# A nanobody against the flavin prenyltransferase UbiX

The target is the flavin prenyltransferase UbiX from a Candidatus Bathyarchaeota archaeon.

Target sequence: MRIIIGITGASGMIYAWRLLEVLRQKMLEVYVIMTHPAEKILIHELSKKPSEVYALATGYYDIDDLTSPIASGSQNFDAMVIVPCSMASAAAIANGISKNLLLRVADISLKEGRKLILVPRETPLSVIHLTNLLKIARAGAIVMPATPAFYHNPQEIKDLVDFIVGRILQRLGLNQELFEPWKGKII

Starting nanobody, numbered sequentially along the chain: QVQLVESGGGLVQAGDSLTLSCAASGRLSSIKAMGWFRQHPGKEREFVASISRKYGTEYYADSVKGRFTISRDDVKNMVYLQMNSLKPEDTAVYYCAAALRPGNLRAREEYDYWGQGTQVTVSS

The predicted pose of the binder on its target:
């Protein structure tokens, strides 16, 4: 299974980092595409260099390389996850704008019917943001905001992050042991 | 056009260290990553280590992780493979390779240019 992880310029780099840590353990081919704004936020939020993110993956592609095999569809991939997904990237995807490699791969995912998961992190949301997210959802992508639940009794920030990461794994068709599902009991 | 020349191979004993060097020449600005592969007799080339140019991201085969270190010198246009704690299983022809894009830097198919190789023999 070959997965593309897109990392864009929004708060929530910990979701991307944790997802890569977990995917590394699953013997999958994982490639990263990171926007230039995302590199700055990564350093700010996690004190990590882009090279540390790329070292968790099978490899990476340059955001500016529109000649990449994945840009033409000549190299197949099974799924794409954009985490975090900025509202600017969401707007571009919703309107078919593919000025960089990350947006091009998202566009290919939609037109080829490949699994696309977006993890937006924005509060509050404007009508423009909601309209763009609706367009993406109606185009067949999964819109999974970074809004973790609390019913799994989180004790630390990692437990909240692991709820979102675990939900991403489920929608990728992968097993997850990061949180316990709701069992329908109130105890 | 890129040309790659390996050096530093030879005969060593198990437990010894050896440093391989790779000199790159030609259109160096087009190179995005460099790596080392090795070929055991009668087998296909296998990945050893690689390093990306822009970010310096390093990848290692599991069989050499912790023992081998890849590094580069951008001033001299050199890439090195420091091989420590050598084992007889490390005996192979070692090839330097260069890629025009980062991609999957563990896969030999991603590399566009290759050196002629240098023999490393580790006696028990």
């Amino acid at each position: 299974m070959r997965i593309i992880i897109g990392i864009t310029g929004a708060s929530g780099m910990i979701y991307a980092w944790r997802l890569l840590e977990v995917l590394r353990q699953k013997m999958l081919e994982v490639y990263v595409i990171m926007t230039h704004p995302a590199e700055k936020i990564l350093i700010h939020e996690l004190s990590k260099k882009p090279s540390e993110v790329y070292a968790l993956a099978t490899g990476y592609y340059d955001i500016d390389d529109l000649t990449s095999p994945i840009a033409s569809g000549s190299q197949n991939f099974d799924a794409m996850v954009i985490v975090p997904c900025s509202m600017a990237s969401a707007a571009a995807i919703a309107n078919g704008i593919s000025k960089n490699l990350l947006l091009r791969v998202a566009d290919i995912s939609l037109k080829e019917g490949r699994k696309l998961i977006l993890v937006p992190r924005e509060t509050p949301l404007s009508v423009i943001h909601l309209t763009n997210l609706l367009k993406i959802a109606r185009a067949g992508a999964i819109v999974m905001p970074a809004t973790p639940a609390f019913y799994h009794n989180p004790q630390e920030i990692k437990d909240l992050v692991d709820f979102i990461v675990g939900r991403i794994l489920q929608r990728l068709g992968l097993n997850q042991e990061l949180f316990e599902p709701w069992k329908g009991k109130i105890i | 056009q890129v040309q790659l020349v390996e050096s530093g191979g030879g005969l060593v004993q198990a437990g010894d260290s050896l440093t391989l060097s790779c000199a790159a020449s030609g259109r160096l600005s087009s190179i995005k990553a460099m790596g080392w592969f090795r070929q055991h007799p009668g087998k296909e080339r296998e990945f050893v280590a690689s390093i990306s140019r822009k970010y310096g991201t390093e990848y290692y085969a599991d069989s050499v992780k912790g023992r081998f270190t890849i590094s580069r010198d951008d001033v001299k246009n050199m890439v090195y493979l420091q091989m420590n704690s050598l084992k007889p299983e490390d005996t192979a022809v070692y090839y330097c390779a260069a890629a025009l894009r980062p991609g999957n830097l563990r896969a030999r198919e991603e590399y566009d240019y290759w050196g002629q190789g240098t023999q490393v023999t580790v006696s028990s």

Every complex here is a computed model, and every binding outcome is a prediction rather than a measurement.

## CDR2 and CDR3 around target Tyr54 and Tyr60

The first mutant carries p.Tyr59Gly in CDR2, and modeling suggests a large loss of affinity relative to the starting nanobody, our working design. Binder Tyr59 rests against target Tyr54, a helix residue, and hydrogen-bonds to its backbone. Glycine offers neither ring nor hydroxyl, which probably explains why the mutant cannot be placed reliably on the target.

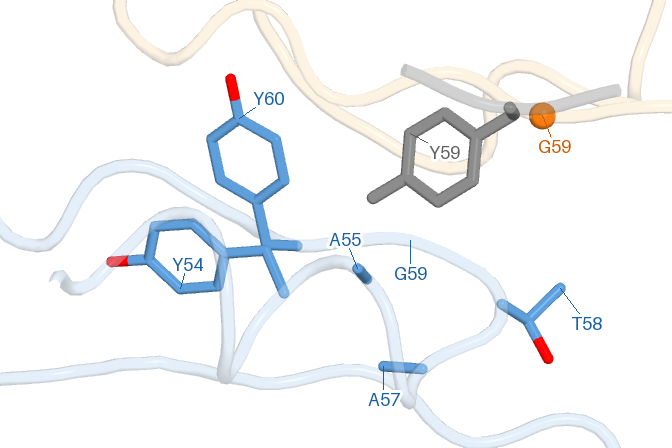
The p.Tyr59Gly site near target Tyr54, Thr58 and Gly59, with the old side chain in gray, the new in orange and target residues in blue. Dashes in these pictures mark polar contacts in a single prediction; some don't hold up in repeat predictions, and the text doesn't count them.

For p.Gly103Ile, p.Asn104Ser and p.Arg106Lys together in CDR3, the bottom line is much poorer predicted binding. Binder Gly103 makes a main-chain hydrogen bond with target Tyr60, binder Asn104 bonds to target Tyr31, and binder Arg106 reaches the backbone of target Ala57 and Thr58. The mutant has no dependable binding mode, and any of the substitutions could be responsible.

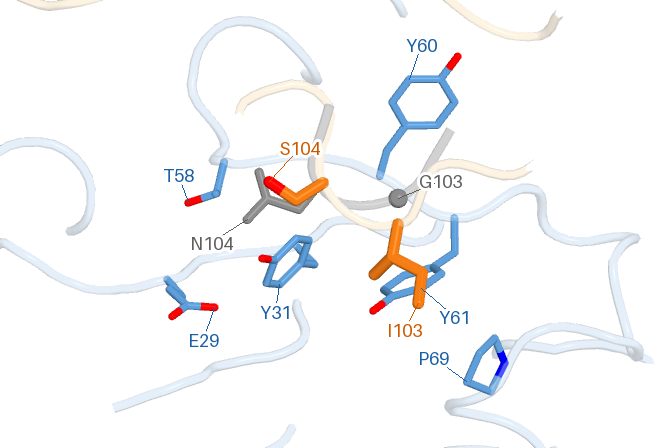
The p.Gly103Ile and p.Asn104Ser substitutions, with target Tyr31, Tyr60 and Tyr61.

Think of p.Ser52Phe, in CDR2, as a severe downgrade in modeled binding. The binder's small serine sits against target Tyr60 and hydrogen-bonds to it. Phenylalanine cannot make that bond and is probably too bulky for the space, although the resulting complex is too uncertain to show a clash.

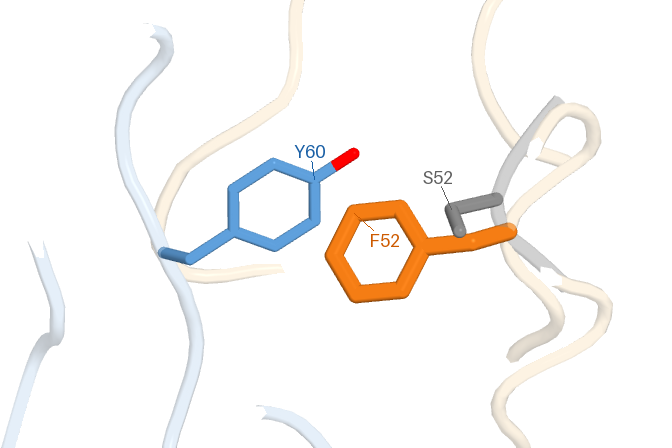
The p.Ser52Phe substitution beside target Tyr60.

The p.Gly103Arg mutant is predicted to associate far less readily than the working design, and it finds no convincing orientation. Here binder position 103 changes alone. Its hydrogen bond to target Tyr60 runs backbone to backbone, so I suspect glycine allows a close approach, or a loop conformation, that a large side chain prevents.

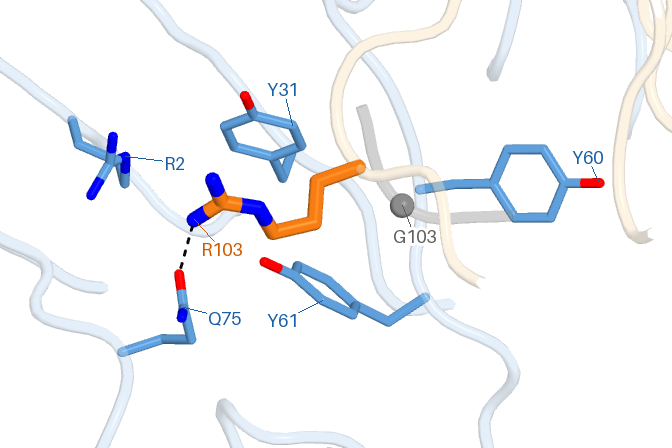
The p.Gly103Arg substitution, with target Tyr31, Tyr60 and Tyr61.

## CDR3 position 102 and the surrounding contacts

With p.Pro102Val, modeling suggests a large gain in affinity. The binder's proline touches Tyr60 and Asp62 in a target loop, whereas valine lies against Tyr60 and Tyr61. A branched hydrocarbon plausibly fits this aromatic stretch better, and removing the proline ring may also let the neighboring backbone settle. This mutant becomes the working design.

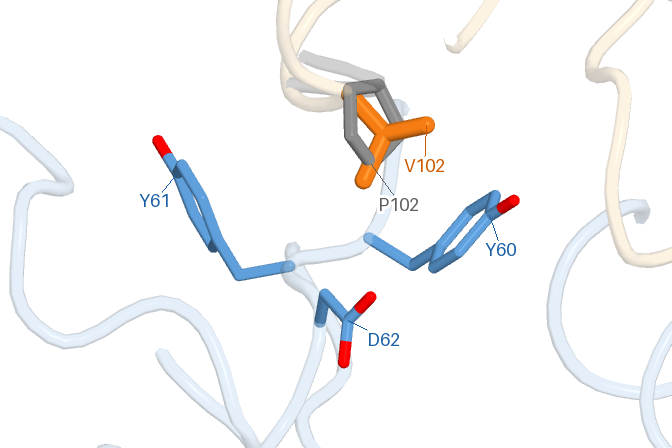
The p.Pro102Val substitution, with target Tyr60, Tyr61 and Asp62.

Combine p.Tyr55Gly, p.Arg101Ser and p.Asn104His, and the predicted result is much poorer binding. Binder Tyr55, in CDR2, hydrogen-bonds to target Glu39 and covers Pro50, Ser51, Tyr54 and Tyr60. Binder Arg101, in CDR3, forms a salt bridge with target Asp65, bonds to Thr67 and touches Pro69. Both side chains are cut back while the binder's bonding partner for target Tyr31 also changes. No credible complex emerges, and the causes cannot be separated.

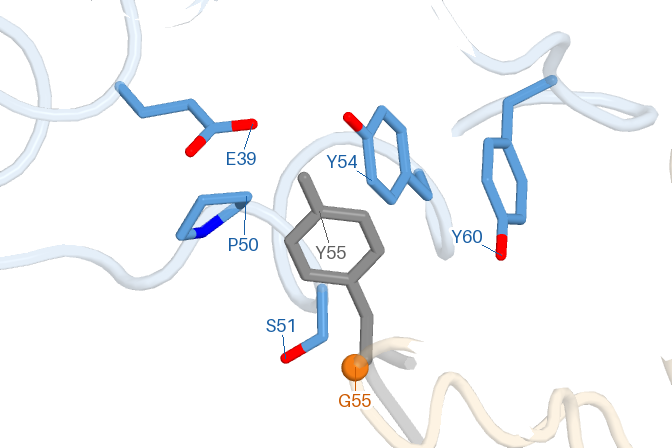
The p.Tyr55Gly site, with target Glu39, Pro50, Ser51, Tyr54 and Tyr60.

Taken together, p.Ser52Thr, p.Leu100Glu and p.Asn104Ile amount to an upgrade in predicted binding. Binder Thr52 keeps the serine's contact and hydrogen bond with target Tyr60, and position 100 in CDR3 has no persistent target contact before or after. Binder Ile104 gives up the hydrogen bond to target Tyr31 but spreads across that ring, Arg2 on a target strand, and Gln75. That broader surface may help, though this mutant cannot apportion the credit.

Elsewhere, binder Tyr59 gains contact with target Thr58 and Gly59, and binder Glu110 bonds to target Gln75. Binder Tyr55 loses its packing against target Glu39, and binder Arg106 its bond to the backbone of target Thr58. All three substitutions enter the working design.

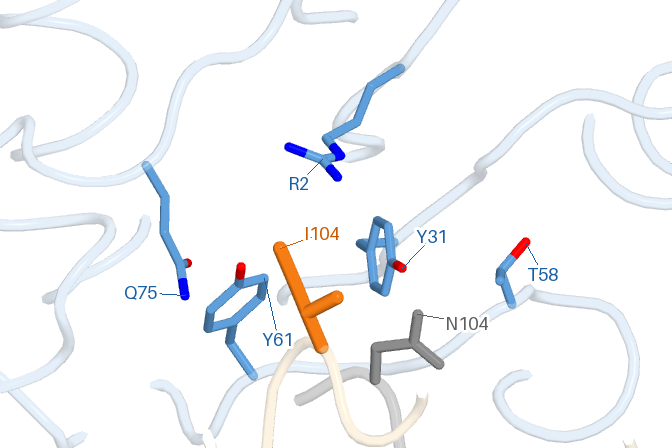
The p.Asn104Ile substitution, with target Arg2, Tyr31 and Gln75.

## CDR2 along the target helix

The p.Tyr55Leu mutant is expected to bind less readily than the working design. Leucine at this binder position still touches target Tyr54 and Tyr60, but no longer reaches Pro50 and Ser51. Being hydrophobic is evidently not enough, and the tyrosine's length and flat face probably matter for covering the helix.

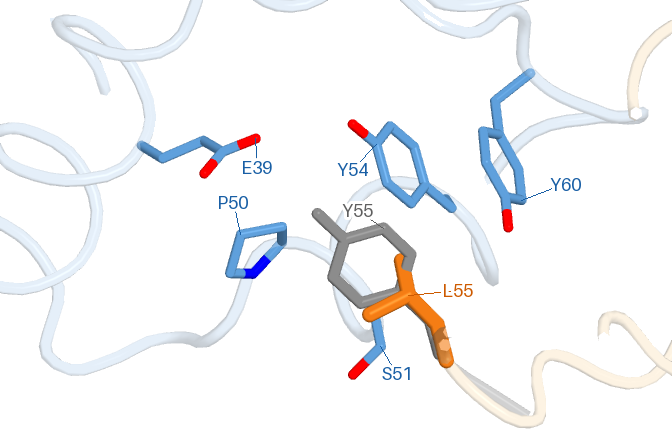
The p.Tyr55Leu substitution, with target Pro50, Ser51, Tyr54 and Tyr60.

When p.Thr57Ser, p.Tyr59Leu and p.Val102Ala are made together, modeling suggests a steep loss of affinity. Each trims a binder side chain at the interface: Thr57 against target Tyr54 and Ala55, Tyr59 with its bond to the backbone of target Tyr54, and Val102 against target Tyr60 and Tyr61. The mutant has no well-defined placement, perhaps because so much contact surface goes at once.

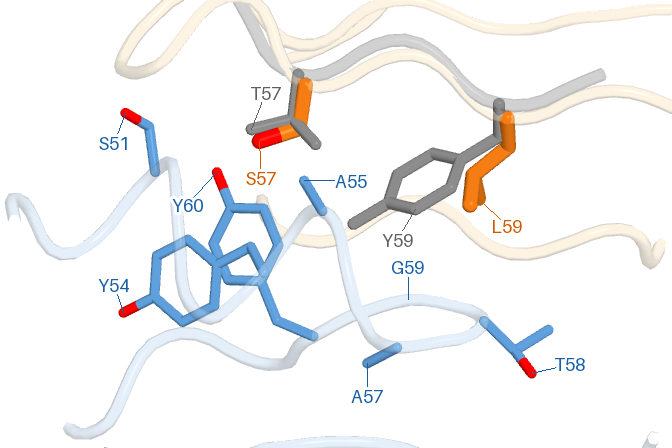
The p.Tyr59Leu and p.Thr57Ser substitutions, with target Tyr54, Ala55, Thr58 and Gly59.

The verdict on p.Thr57Val is improved predicted binding. Valine has nearly the shape of threonine, with a methyl replacing the hydroxyl. Binder Thr57 makes no hydrogen bond to the target, while Val57 keeps the contacts with target Tyr54 and Ala55 and adds Ser51 and Tyr60. This largely nonpolar patch seems to prefer carbon to an unpartnered hydroxyl. The working design takes Val57.

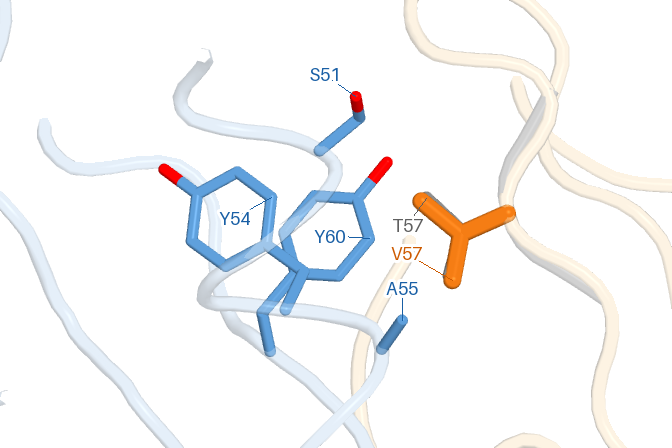
The p.Thr57Val substitution, with target Ser51, Tyr54, Ala55 and Tyr60.

## The target loop from Thr58 to Asp65

Think of p.Val102Ser as a major downgrade in computed binding. In the working design, binder Val102 now touches target Tyr60, Tyr61 and Asp62. Serine stays against Tyr61 and gains a hydrogen bond to the Asp62 backbone, but leaves Tyr60. Binder Arg101 also loses its salt bridge to target Asp65 and a bond to Thr67, and binder Tyr55 slips off target Ser51. I infer that nonpolar bulk here helps seat the whole loop, and the new bond does not compensate.

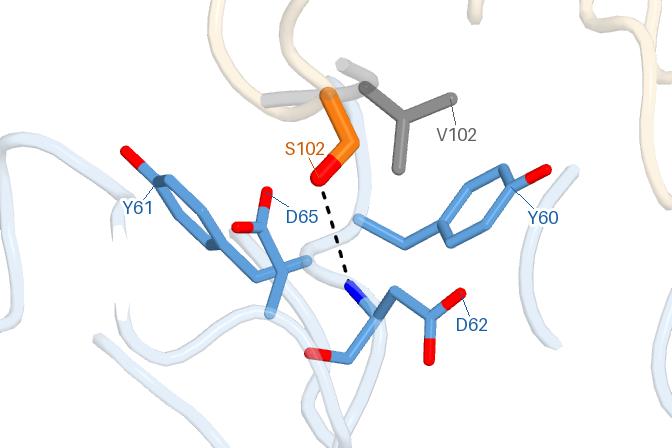
The p.Val102Ser substitution, with target Tyr60, Tyr61, Asp62 and Asp65.

A mutant with p.Val57Tyr, p.Tyr59Val and p.Arg101Thr is predicted to associate far less readily, and its position on the target is unresolved. It puts a large ring where binder Val57 meets the helix, removes the tyrosine that bonds to the backbone of target Tyr54, and drops the charge that pairs with target Asp65. Each is a plausible cause, but none is isolated.

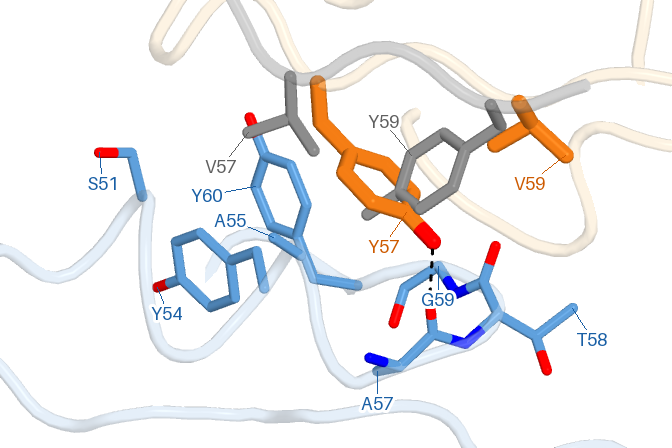
The p.Val57Tyr and p.Tyr59Val substitutions, with target Ser51, Tyr54, Ala55 and Tyr60.

For p.Tyr59Ser, modeling suggests a large drop in affinity. Binder Tyr59 lies along target Thr58 and Gly59 while bonding to the backbone of Tyr54, whereas serine only grazes Thr58. The rest of CDR2 loosens too: binder Tyr55 loses the hydrogen bond it makes to target Glu39 in the working design, and binder Val57 parts from target Ser51 and Ala55. As with glycine, the likely problem is lost reach and surface, which a hydroxyl on a short side chain cannot replace.

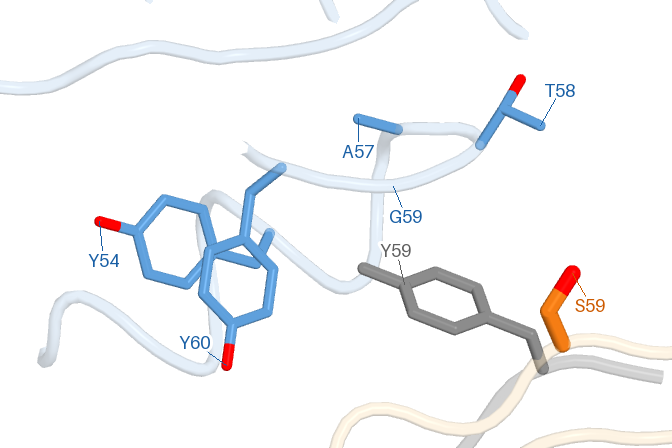
The p.Tyr59Ser substitution, with target Tyr54, Thr58 and Gly59.

With p.Tyr55Val, p.Tyr59Phe and p.Ile104Trp combined, the bottom line is far poorer predicted binding. Binder Val55 holds only target Ser51 and Tyr54, losing Pro50, Tyr60 and the Glu39 bond. Binder Phe59 keeps target Thr58 and Gly59 and adds Tyr60, but lacks the hydroxyl for the Tyr54 backbone. Binder Trp104 retains target Arg2 and Tyr31, and bonds to the latter, but leaves Gln75. The lost tyrosine interactions are tempting suspects, though tryptophan may contribute.

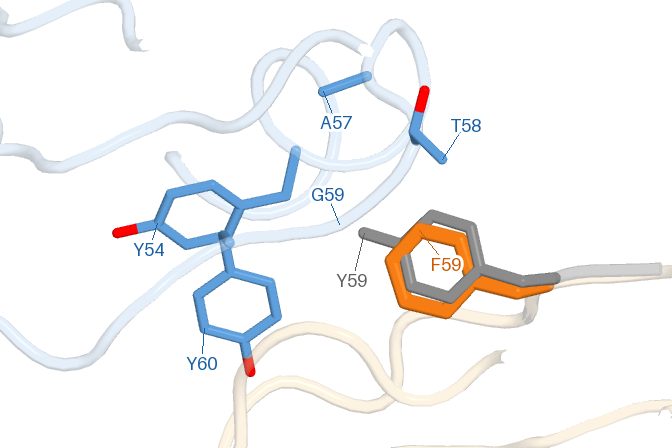
The p.Tyr59Phe substitution, with target Tyr54, Thr58, Gly59 and Tyr60.

## Target Gln75, Tyr60 and Glu39

Think of p.Glu110Ile, in CDR3, as roughly neutral for predicted binding. Binder Glu110 hydrogen-bonds to target Gln75, and isoleucine makes no lasting contact at all. The bond seems to be worth little, perhaps because water can satisfy both partners about as well. The working design keeps Glu110.

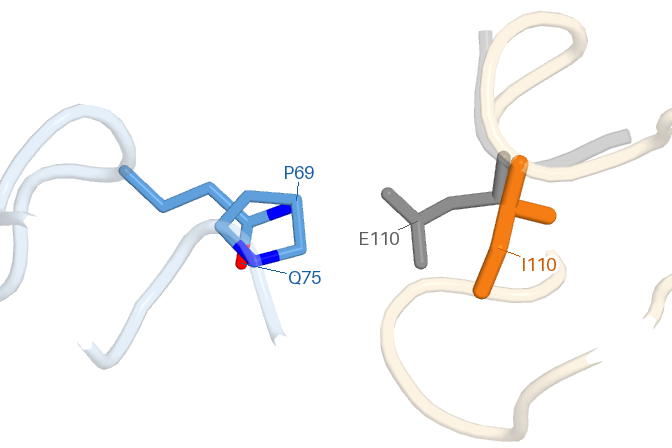
The p.Glu110Ile substitution, with target Pro69 and Gln75.

The reversion p.Thr52Ser gives a mutant expected to bind less readily than the working design. Both binder residues touch and hydrogen-bond to target Tyr60, so the contacts do not explain the difference. Threonine's methyl may steady the hydroxyl or fill a small gap. The result suggests that Thr52 contributed to the gain when it arrived with Glu100 and Ile104.

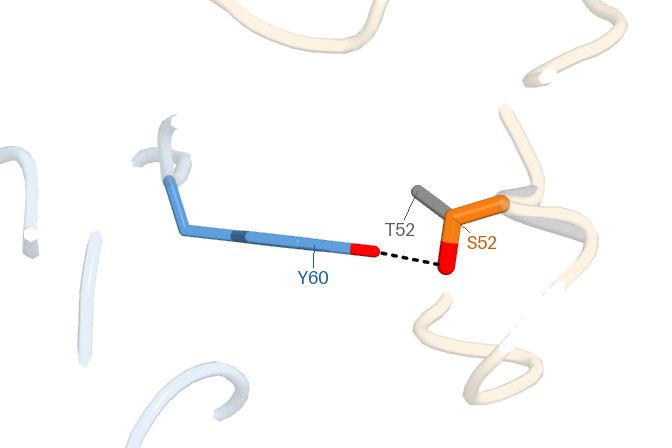
The p.Thr52Ser substitution beside target Tyr60.

With p.Tyr55Ile, modeling suggests a loss of affinity. Isoleucine at this binder position keeps target Ser51, Tyr54 and Tyr60, but gives up Pro50 and the hydrogen bond to Glu39. Like leucine, it appears to cover only part of the surface that tyrosine spans.

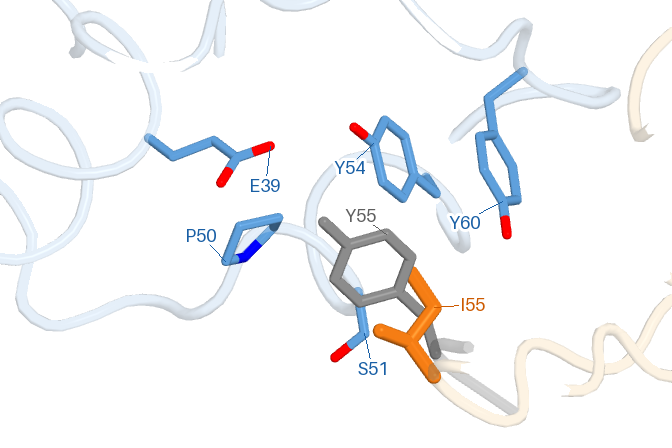
The p.Tyr55Ile substitution, with target Glu39, Pro50, Ser51, Tyr54 and Tyr60.

## The complete interface

The best design overall carries p.Ser52Thr, p.Thr57Val, p.Leu100Glu, p.Pro102Val and p.Asn104Ile. It is predicted to bind far better than the starting nanobody, and its interface is modeled with confidence.

Its sequence is: QVQLVESGGGLVQAGDSLTLSCAASGRLSSIKAMGWFRQHPGKEREFVASITRKYGVEYYADSVKGRFTISRDDVKNMVYLQMNSLKPEDTAVYYCAAAERVGILRAREEYDYWGQGTQVTVSS

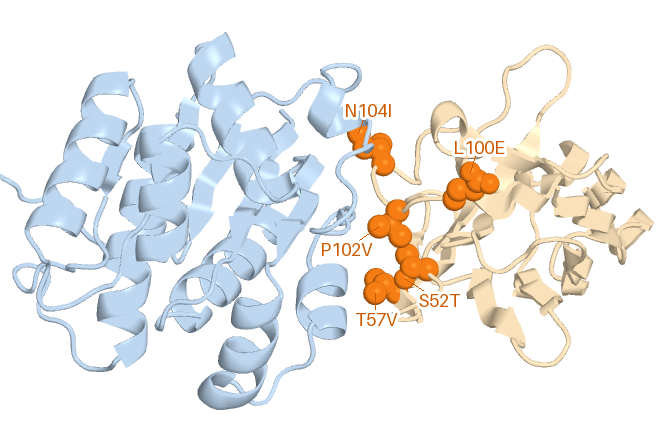
The whole final complex, with the target in pale blue, the binder in pale orange and the side chains that differ from the start as orange spheres.

## What the predictions favor against this target

The interface centers on target Tyr60, which both CDR2 and CDR3 contact, and on the nearby helix bearing Tyr54. In the binder's CDR2, the predictions favor tyrosine at 55 to span the helix and reach target Glu39, and tyrosine at 59 to bond to the backbone of target Tyr54. They prefer a small hydroxyl-bearing residue at 52, threonine over serine, and the compact, nonpolar valine at 57.

In the binder's CDR3, they favor valine at 102 against target Tyr60 and Tyr61, followed by glycine at 103 for the backbone pairing. Arg101, facing target Asp65 and Thr67, and Ile104, over target Tyr31, look worth keeping, although neither was changed alone. The same caveat applies to binder Arg106, which rests against target Thr58, and Glu100, which has no steady contact. Position 110 tolerates losing its hydrogen bond.

The models argue against bulky side chains at binder positions 52 and 103, aliphatic replacements for Tyr55, a shortened side chain at 59, and serine at 102. The predicted gains come with modest changes in shape and nonpolar surface that leave the CDR2 tyrosines and the backbone pairing with target Tyr60 in place.